An antibody Fv against a Desulfovibrio cation transporter

The site on this Desulfovibrio cation transporter poses a problem of mixed chemistry. Arginines lie among exposed aliphatic and aromatic side chains, on a surface built from helices, strands and loops. A binder has to cover the nonpolar patches while finding partners for the charges and backbone groups that it takes away from water.

The target sequence, which may be just one domain of the protein, is: MEMLSFARYVRSFIPGRVRVRHPALRKPAVASEARMRLEGMRGIQSVEVNTETGSALILYNAKELTQDELIAEGVVWARWLNTKG

The starting antibody Fv is: VH: DVQLQESGPSLVKPSQTLSLTCSVTGDSDPDSASSWIRKFPGNRLEYMGYVFNKDYTYYNPSLKSRISITRDTSKNQYYLDLNSVTTEDTATYYCANEAFEYWGQGTLVTVSA VL: DIVLTQSPATLSVTPGNSVSLSCRASQSVYIFLHWYQQKSHESPRLLIKAADARASGIPSRFSGSGSGTDFTLSINSVETEDFGMYFCQQESLEDSTFGGGTKLEIK

Computed backbone of the complex, before any changes:
Amino acid sequence: MEMLSFARYVRSFIPGRVRVRHPALRKPAVASEARMRLEGMRGIQSVEVNTETGSALILYNAKELTQDELIAEGVVWARWLNTKG
Amino acid sequence: DVQLQESGPSLVKPSQTLSLTCSVTGDSDPDSASSWIRKFPGNRLEYMGYVFNKDYTYYNPSLKSRISITRDTSKNQYYLDLNSVTTEDTATYYCANEAFEYWGQGTLVTVSA
Amino acid sequence: DIVLTQSPATLSVTPGNSVSLSCRASQSVYIFLHWYQQKSHESPRLLIKAADARASGIPSRFSGSGSGTDFTLSINSVETEDFGMYFCQQESLEDSTFGGGTKLEIK
């Protein structure tokens, strides 16, 4: 299912904060573009990528997006990442 | 492995502030966050909140007017303050890492006159 | 606020038999549902993450299934060390909540 293609990369999820791990994020050029793709989304406050671990820390404002919107954009974002790795 | 340990008083009087410390070792990630959770008599668990930094924090709305969570990154410690306690705040208080893989041993706090 | 309803409240079982524990969410939590064991005088222990992924060091007799609103923890051939409380927890955009727990006790 499409939502499982994103959810499987989620390492932690607590209110206002999602951590995702993906091998492609270890590449600096991919990490930079991955950050930019999410930072433009309404409700995303901050995206920090650690290329040493391939981890993206996403901080968001729950009042500005829904869980369906986050999952839908996450699926698109994860598909794009899969083409890079 | 990450290890967490709660410390603080075991007895607090009504109307006072409950103050606890969570000490974390074995976690070298400066971007990690630890959470506070409490367990009431009767086995009900309540997620209380966390702090990442002064701009990014979450408090359970039921506690928002009374709760404050802060951290000292140099000591890797998290501090819980719960104001104006009542006997209904009697619980075992835990801290846990952000993925809830590691938990402290818990500390029982009794609120009693 | 997403409510998690665990059933049954208490489950009595003879060691060696298999059991299933239910956790039902008041609205979809996708797969962001976790299971914990808590034995007497111990801290919660993560068993299952994201509906069906066993945490490190968890015996294969524990398994999880479900998505959306209906989730199950299964324990094949219950051992005496398995008795205790079992909790589910959901993670969502706005909150994190726990179920009321199921007590697994010896029959």

All structures and effects on binding described here are computed, and none has been measured in the laboratory. Binder residues are marked HC or LC for heavy or light chain, and all others belong to the target. Numbering is sequential along each chain.

Trial 1 is LC K49->D, and computed binding goes down sharply. The lysine, a framework residue, donates a hydrogen bond to the backbone of target R11. The variant has no reliable pose, so the reason must be inferred: aspartate is much shorter and cannot donate that bond. Although the target residue is an arginine, the partner here is its backbone.

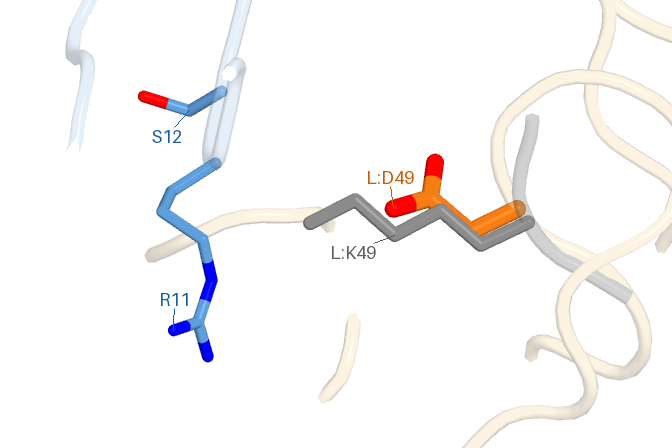
LC K49->D near target R11 and S12, with the variant laid onto the earlier pose, the old side chain gray, the new one orange and target residues blue. In every panel, a dashed line is a polar contact in that particular model; a bond that most other predictions lack is treated as absent in the text.

Trial 2, LC E91->T, is predicted to be very harmful. This CDR-L3 glutamate packs against target F13, and with threonine the model finds no convincing complex. A short, branched side chain may fail to reach the ring, and it also gives up a negative charge facing an arginine-rich site.

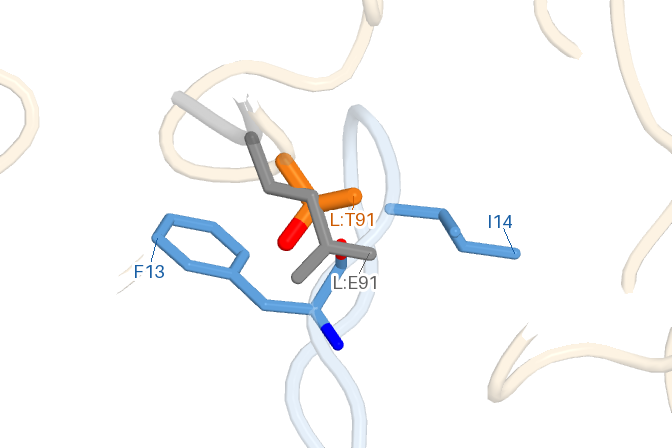
LC E91->T beside target F13 and I14, with the variant laid onto the earlier pose.

With HC D31->I in trial 3, the Fv is expected to be a far weaker binder. The aspartate in CDR-H1 makes backbone hydrogen bonds with target R17 and R19, while the variant cannot be placed with any certainty. Isoleucine has the same backbone atoms, but its branching could change how the loop sits, and it offers the arginines no countercharge.

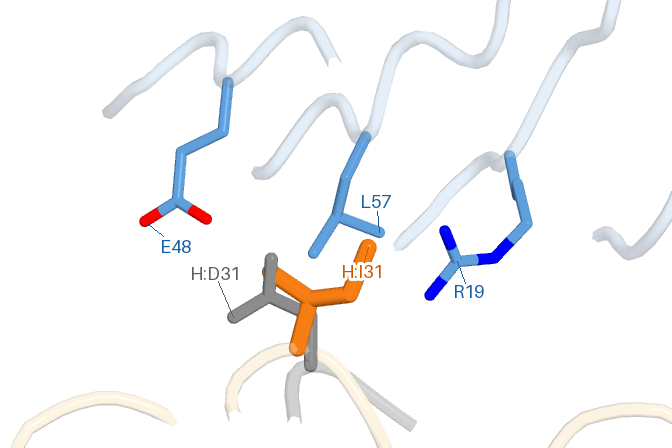
HC D31->I with target R19, E48 and L57.

In trial 4, LC L93->F, computed binding goes down. The CDR-L3 leucine lies against target Y60, A62, L65, T66 and Q67, with backbone hydrogen bonds to Y60 and Q67. Phenylalanine keeps all of these, so the contacts do not explain the loss. Perhaps the larger ring fits less comfortably.

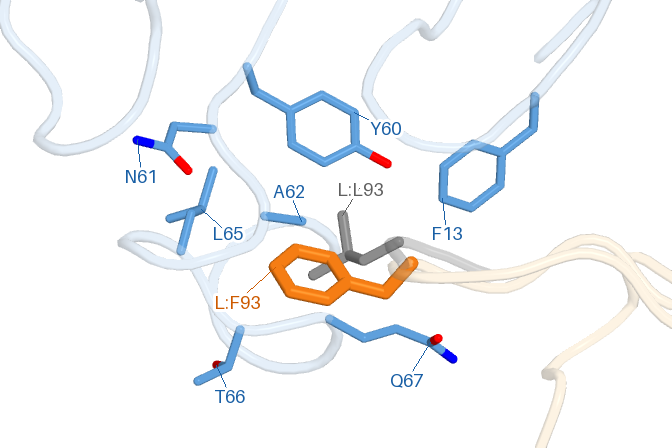
LC L93->F among target F13, Y60, N61, A62, L65, T66 and Q67.

Trial 5 makes HC F100->R, and the predicted harm is large. The phenylalanine of CDR-H3 rests on target I14, in a strand, and no dependable pose emerges for the arginine variant. The mutation probably trades a good nonpolar contact for a charge that is costly to bury, on a site that already carries several arginines.

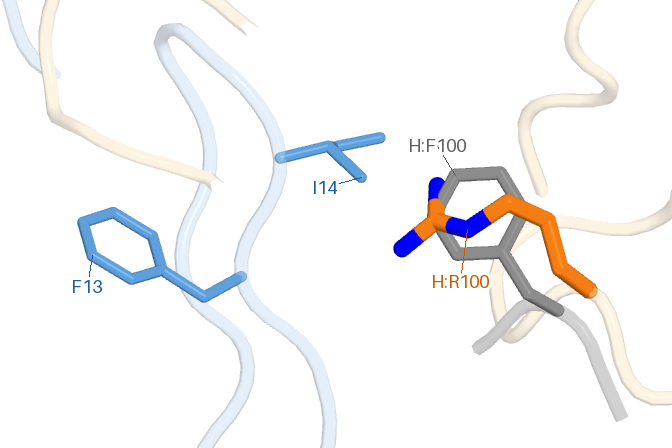
HC F100->R next to target F13 and I14.

HC Y50->R, in trial 6, is expected to give a weaker binder. The CDR-H2 tyrosine packs on target I14 and R17 and hydrogen bonds to the backbone of P15, whereas arginine only grazes S12 and I14. The pose shifts, forming salt bridges from HC D29 to target R21 and from HC K54 to E48, and bringing HC F52 onto I14. Meanwhile HC D31 loses its backbone bond to R17, HC F52 leaves L59 and HC Y58 leaves P15. The new ion pairs apparently do not repay the lost packing and hydrogen bonds.

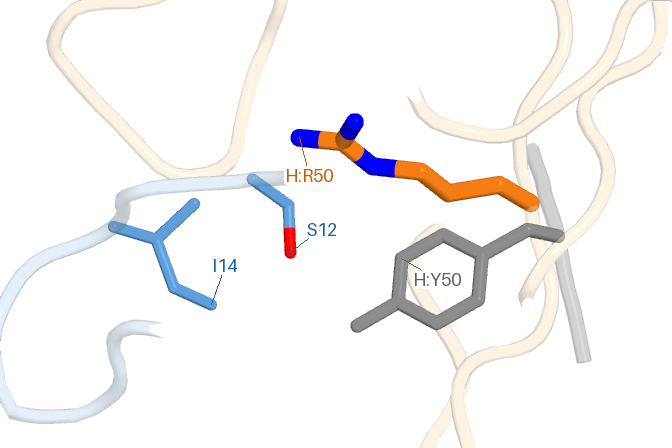
HC Y50->R near target S12 and I14, with the old binder laid onto the new pose.

For trial 7, HC Y58->A, computed binding drops steeply. This CDR-H2 tyrosine packs against target P15, and the alanine variant has no trustworthy pose. Aromatic rings pair well with proline, and a methyl group presumably leaves this part of the target loop uncovered.

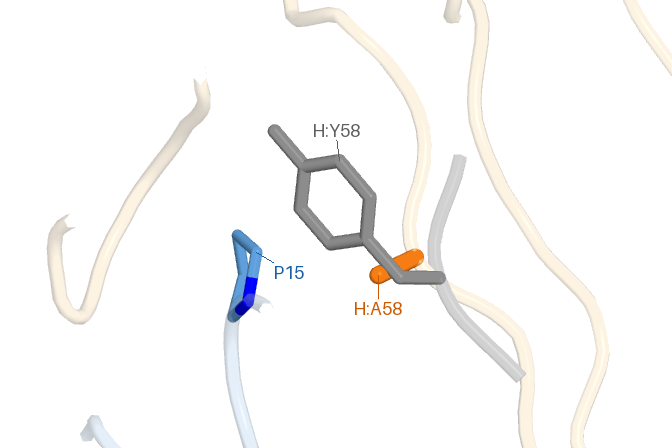
HC Y58->A beside target P15.

Trial 8 tries LC L93->Q and is expected to yield a much weaker binder. Where leucine sits against target Y60 and the A62 to Q67 stretch, glutamine gives no credible complex. The two are similar in size, and the nonpolar phenylalanine did less predicted damage, which suggests that this spot tolerates a polar amide poorly.

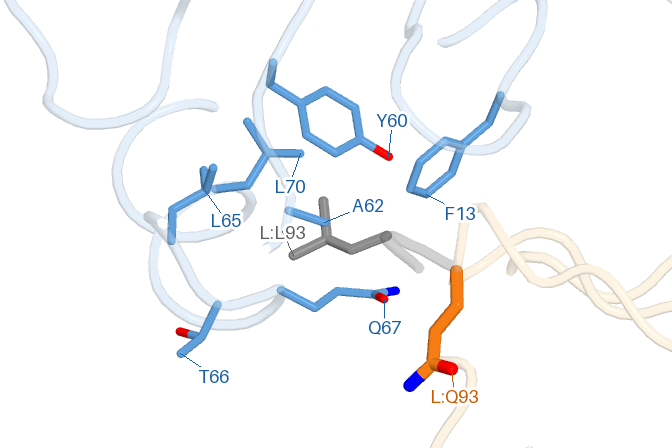
LC L93->Q among target F13, Y60, A62, L65, T66, Q67 and L70, with the variant laid onto the earlier pose.

The mutation in trial 9, HC S32->R, is predicted to be harmful. Serine and arginine alike only brush target R17 and R19 from CDR-H1. The losses appear elsewhere: HC F100 comes off I14, and LC L93 loses its backbone hydrogen bond to Y60. A bulky cation beside the target's arginines may unsettle the interface as a whole.

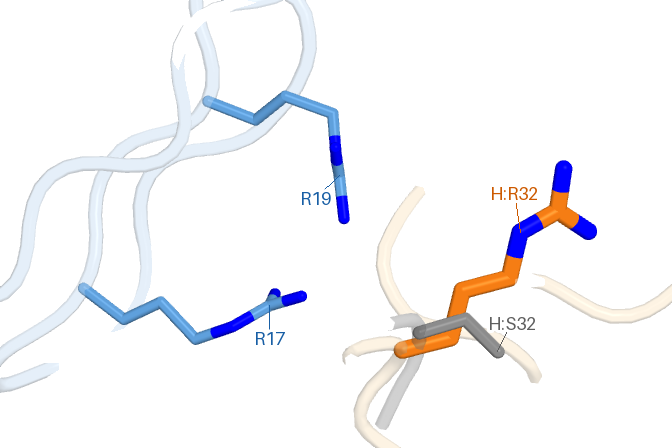
HC S32->R near target R17 and R19.

Trial 10 is LC E91->W, and computed binding goes far down. The glutamate's contact with target F13 might seem to invite an aromatic partner, but the model cannot settle on a pose. With both threonine and tryptophan faring badly, the position seems to need glutamate's slender reach, its charge, or both.

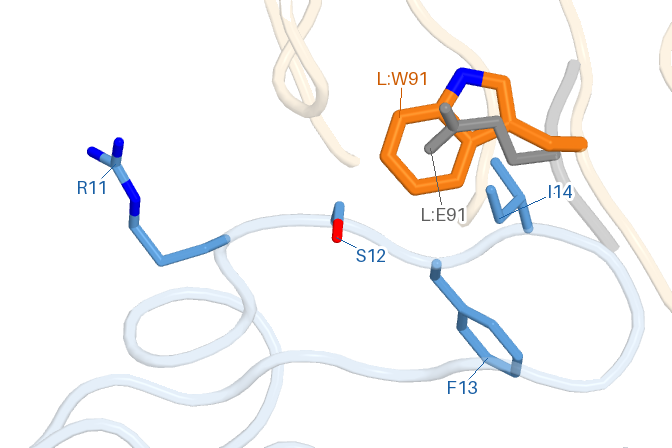
LC E91->W with target R11, S12, F13 and I14.

After LC S92->D in trial 11, a weaker binder is expected. Either side chain at this CDR-L3 position makes only glancing contact with target F13, P15, Y60 and Q67, but the neighbouring LC L93 loses its backbone hydrogen bond to Q67. None of those target residues offers a positive charge, so the carboxylate may disturb the loop for no return.

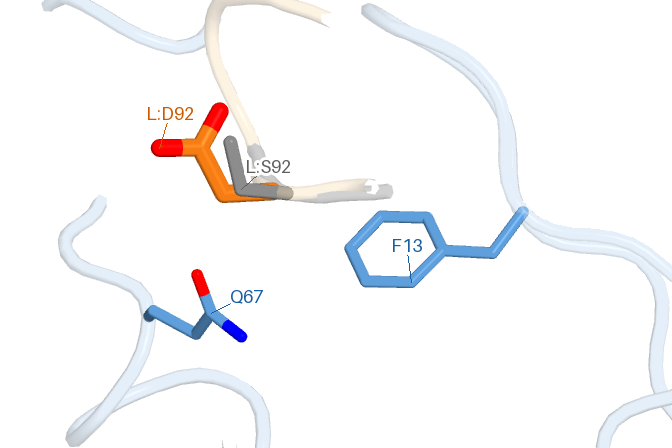
LC S92->D beside target F13 and Q67.

Trial 12, HC Y56->D, is predicted to do severe harm. The CDR-H2 tyrosine covers target Q45 and L59 on the strands, and the aspartate variant has no well-defined pose. A small charged group is probably a poor substitute for a broad ring over a leucine. The starting Fv is still the best design so far.

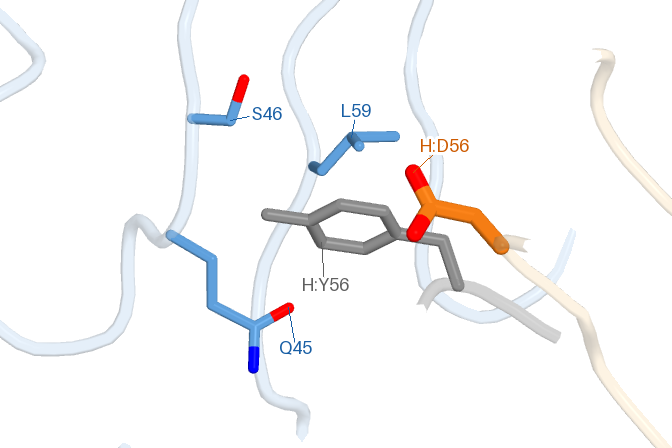
HC Y56->D near target Q45, S46 and L59, with the variant laid onto the earlier pose.

In trial 13, LC S96->V, computed binding goes up. The CDR-L3 serine hardly reaches target P15, whereas valine packs on I14, joining HC Y50 and HC F100 around that side chain. Replacing a small polar group with a compact nonpolar one likely buries the isoleucine more completely. The mutation is carried forward in the best design so far.

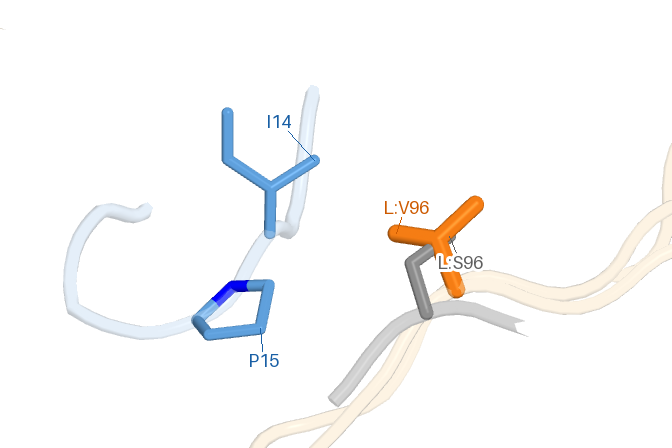
LC S96->V next to target I14 and P15.

Trial 14 adds LC L93->P and is predicted to be helpful. In the best design so far, leucine touches target F13, Y60, A62, L65, T66 and Q67. Proline keeps F13, Y60 and Q67 but gives up the rest, along with the backbone hydrogen bonds to Y60 and Q67. Elsewhere, LC E91 gains packing on S12 and a hydrogen bond to the backbone of F13, and HC A33 comes to rest on R17. Proline is nonpolar, unlike glutamine, and compact, unlike phenylalanine, and its restricted backbone may hold CDR-L3 in a shape that seats the Fv better. It is kept alongside LC V96.

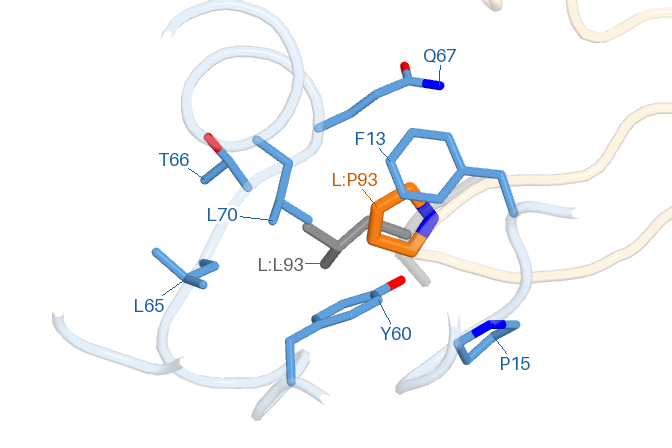
LC L93->P among target F13, P15, Y60, L65, T66, Q67 and L70.

Trial 15, LC A53->Q, is predicted to be harmless, with computed binding about level with the best design so far. The CDR-L2 alanine has no lasting contact with the target, and glutamine merely skims R8 on a helix. The side chain probably stays mostly in solvent, and the mutation is not retained.

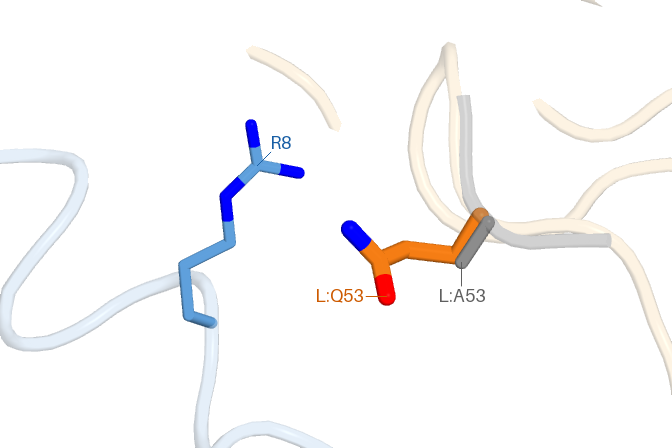
LC A53->Q near target R8.

The best design overall carries LC L93->P/S96->V and is expected to be a much stronger binder than the start. Its sequence is: VH: DVQLQESGPSLVKPSQTLSLTCSVTGDSDPDSASSWIRKFPGNRLEYMGYVFNKDYTYYNPSLKSRISITRDTSKNQYYLDLNSVTTEDTATYYCANEAFEYWGQGTLVTVSA VL: DIVLTQSPATLSVTPGNSVSLSCRASQSVYIFLHWYQQKSHESPRLLIKAADARASGIPSRFSGSGSGTDFTLSINSVETEDFGMYFCQQESPEDVTFGGGTKLEIK

Its interface is modelled with confidence. It also shows a backbone-to-backbone hydrogen bond between LC S92 and target F13, while target R8 forms a salt bridge with LC D52 and a backbone hydrogen bond with LC A50. These contacts cannot be assigned to either mutation alone.

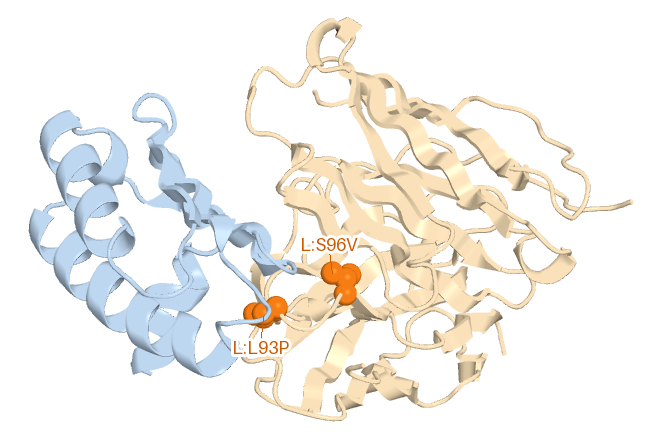
The whole final complex, with the target pale blue, the binder pale orange and the side chains that differ from the start as orange spheres.

The predictions favor a binder that encloses target F13, I14 and P15 in nonpolar side chains: aromatics at HC 50, 58 and 100, valine at LC 96 and a compact proline at LC 93. They also favor an aromatic at HC 56 over target L59. HC F52 shares that patch, and LC Y30, I31 and F32 cover the helices, though none of these was varied.

Charge is favored where it has a suitable partner. HC D29 and E98 pair with target R19, the latter also with R17, and HC D31 is best kept beside those arginines. LC 49 appears to need a long donor such as lysine for the R11 backbone, and LC 91 a glutamate along S12 to I14. The predictions argue against arginine at HC 32, 50 or 100, aspartate at LC 49, LC 92 or HC 56, a polar or bulkier side chain at LC 93, and stripping away the rings that cover the target's nonpolar surface.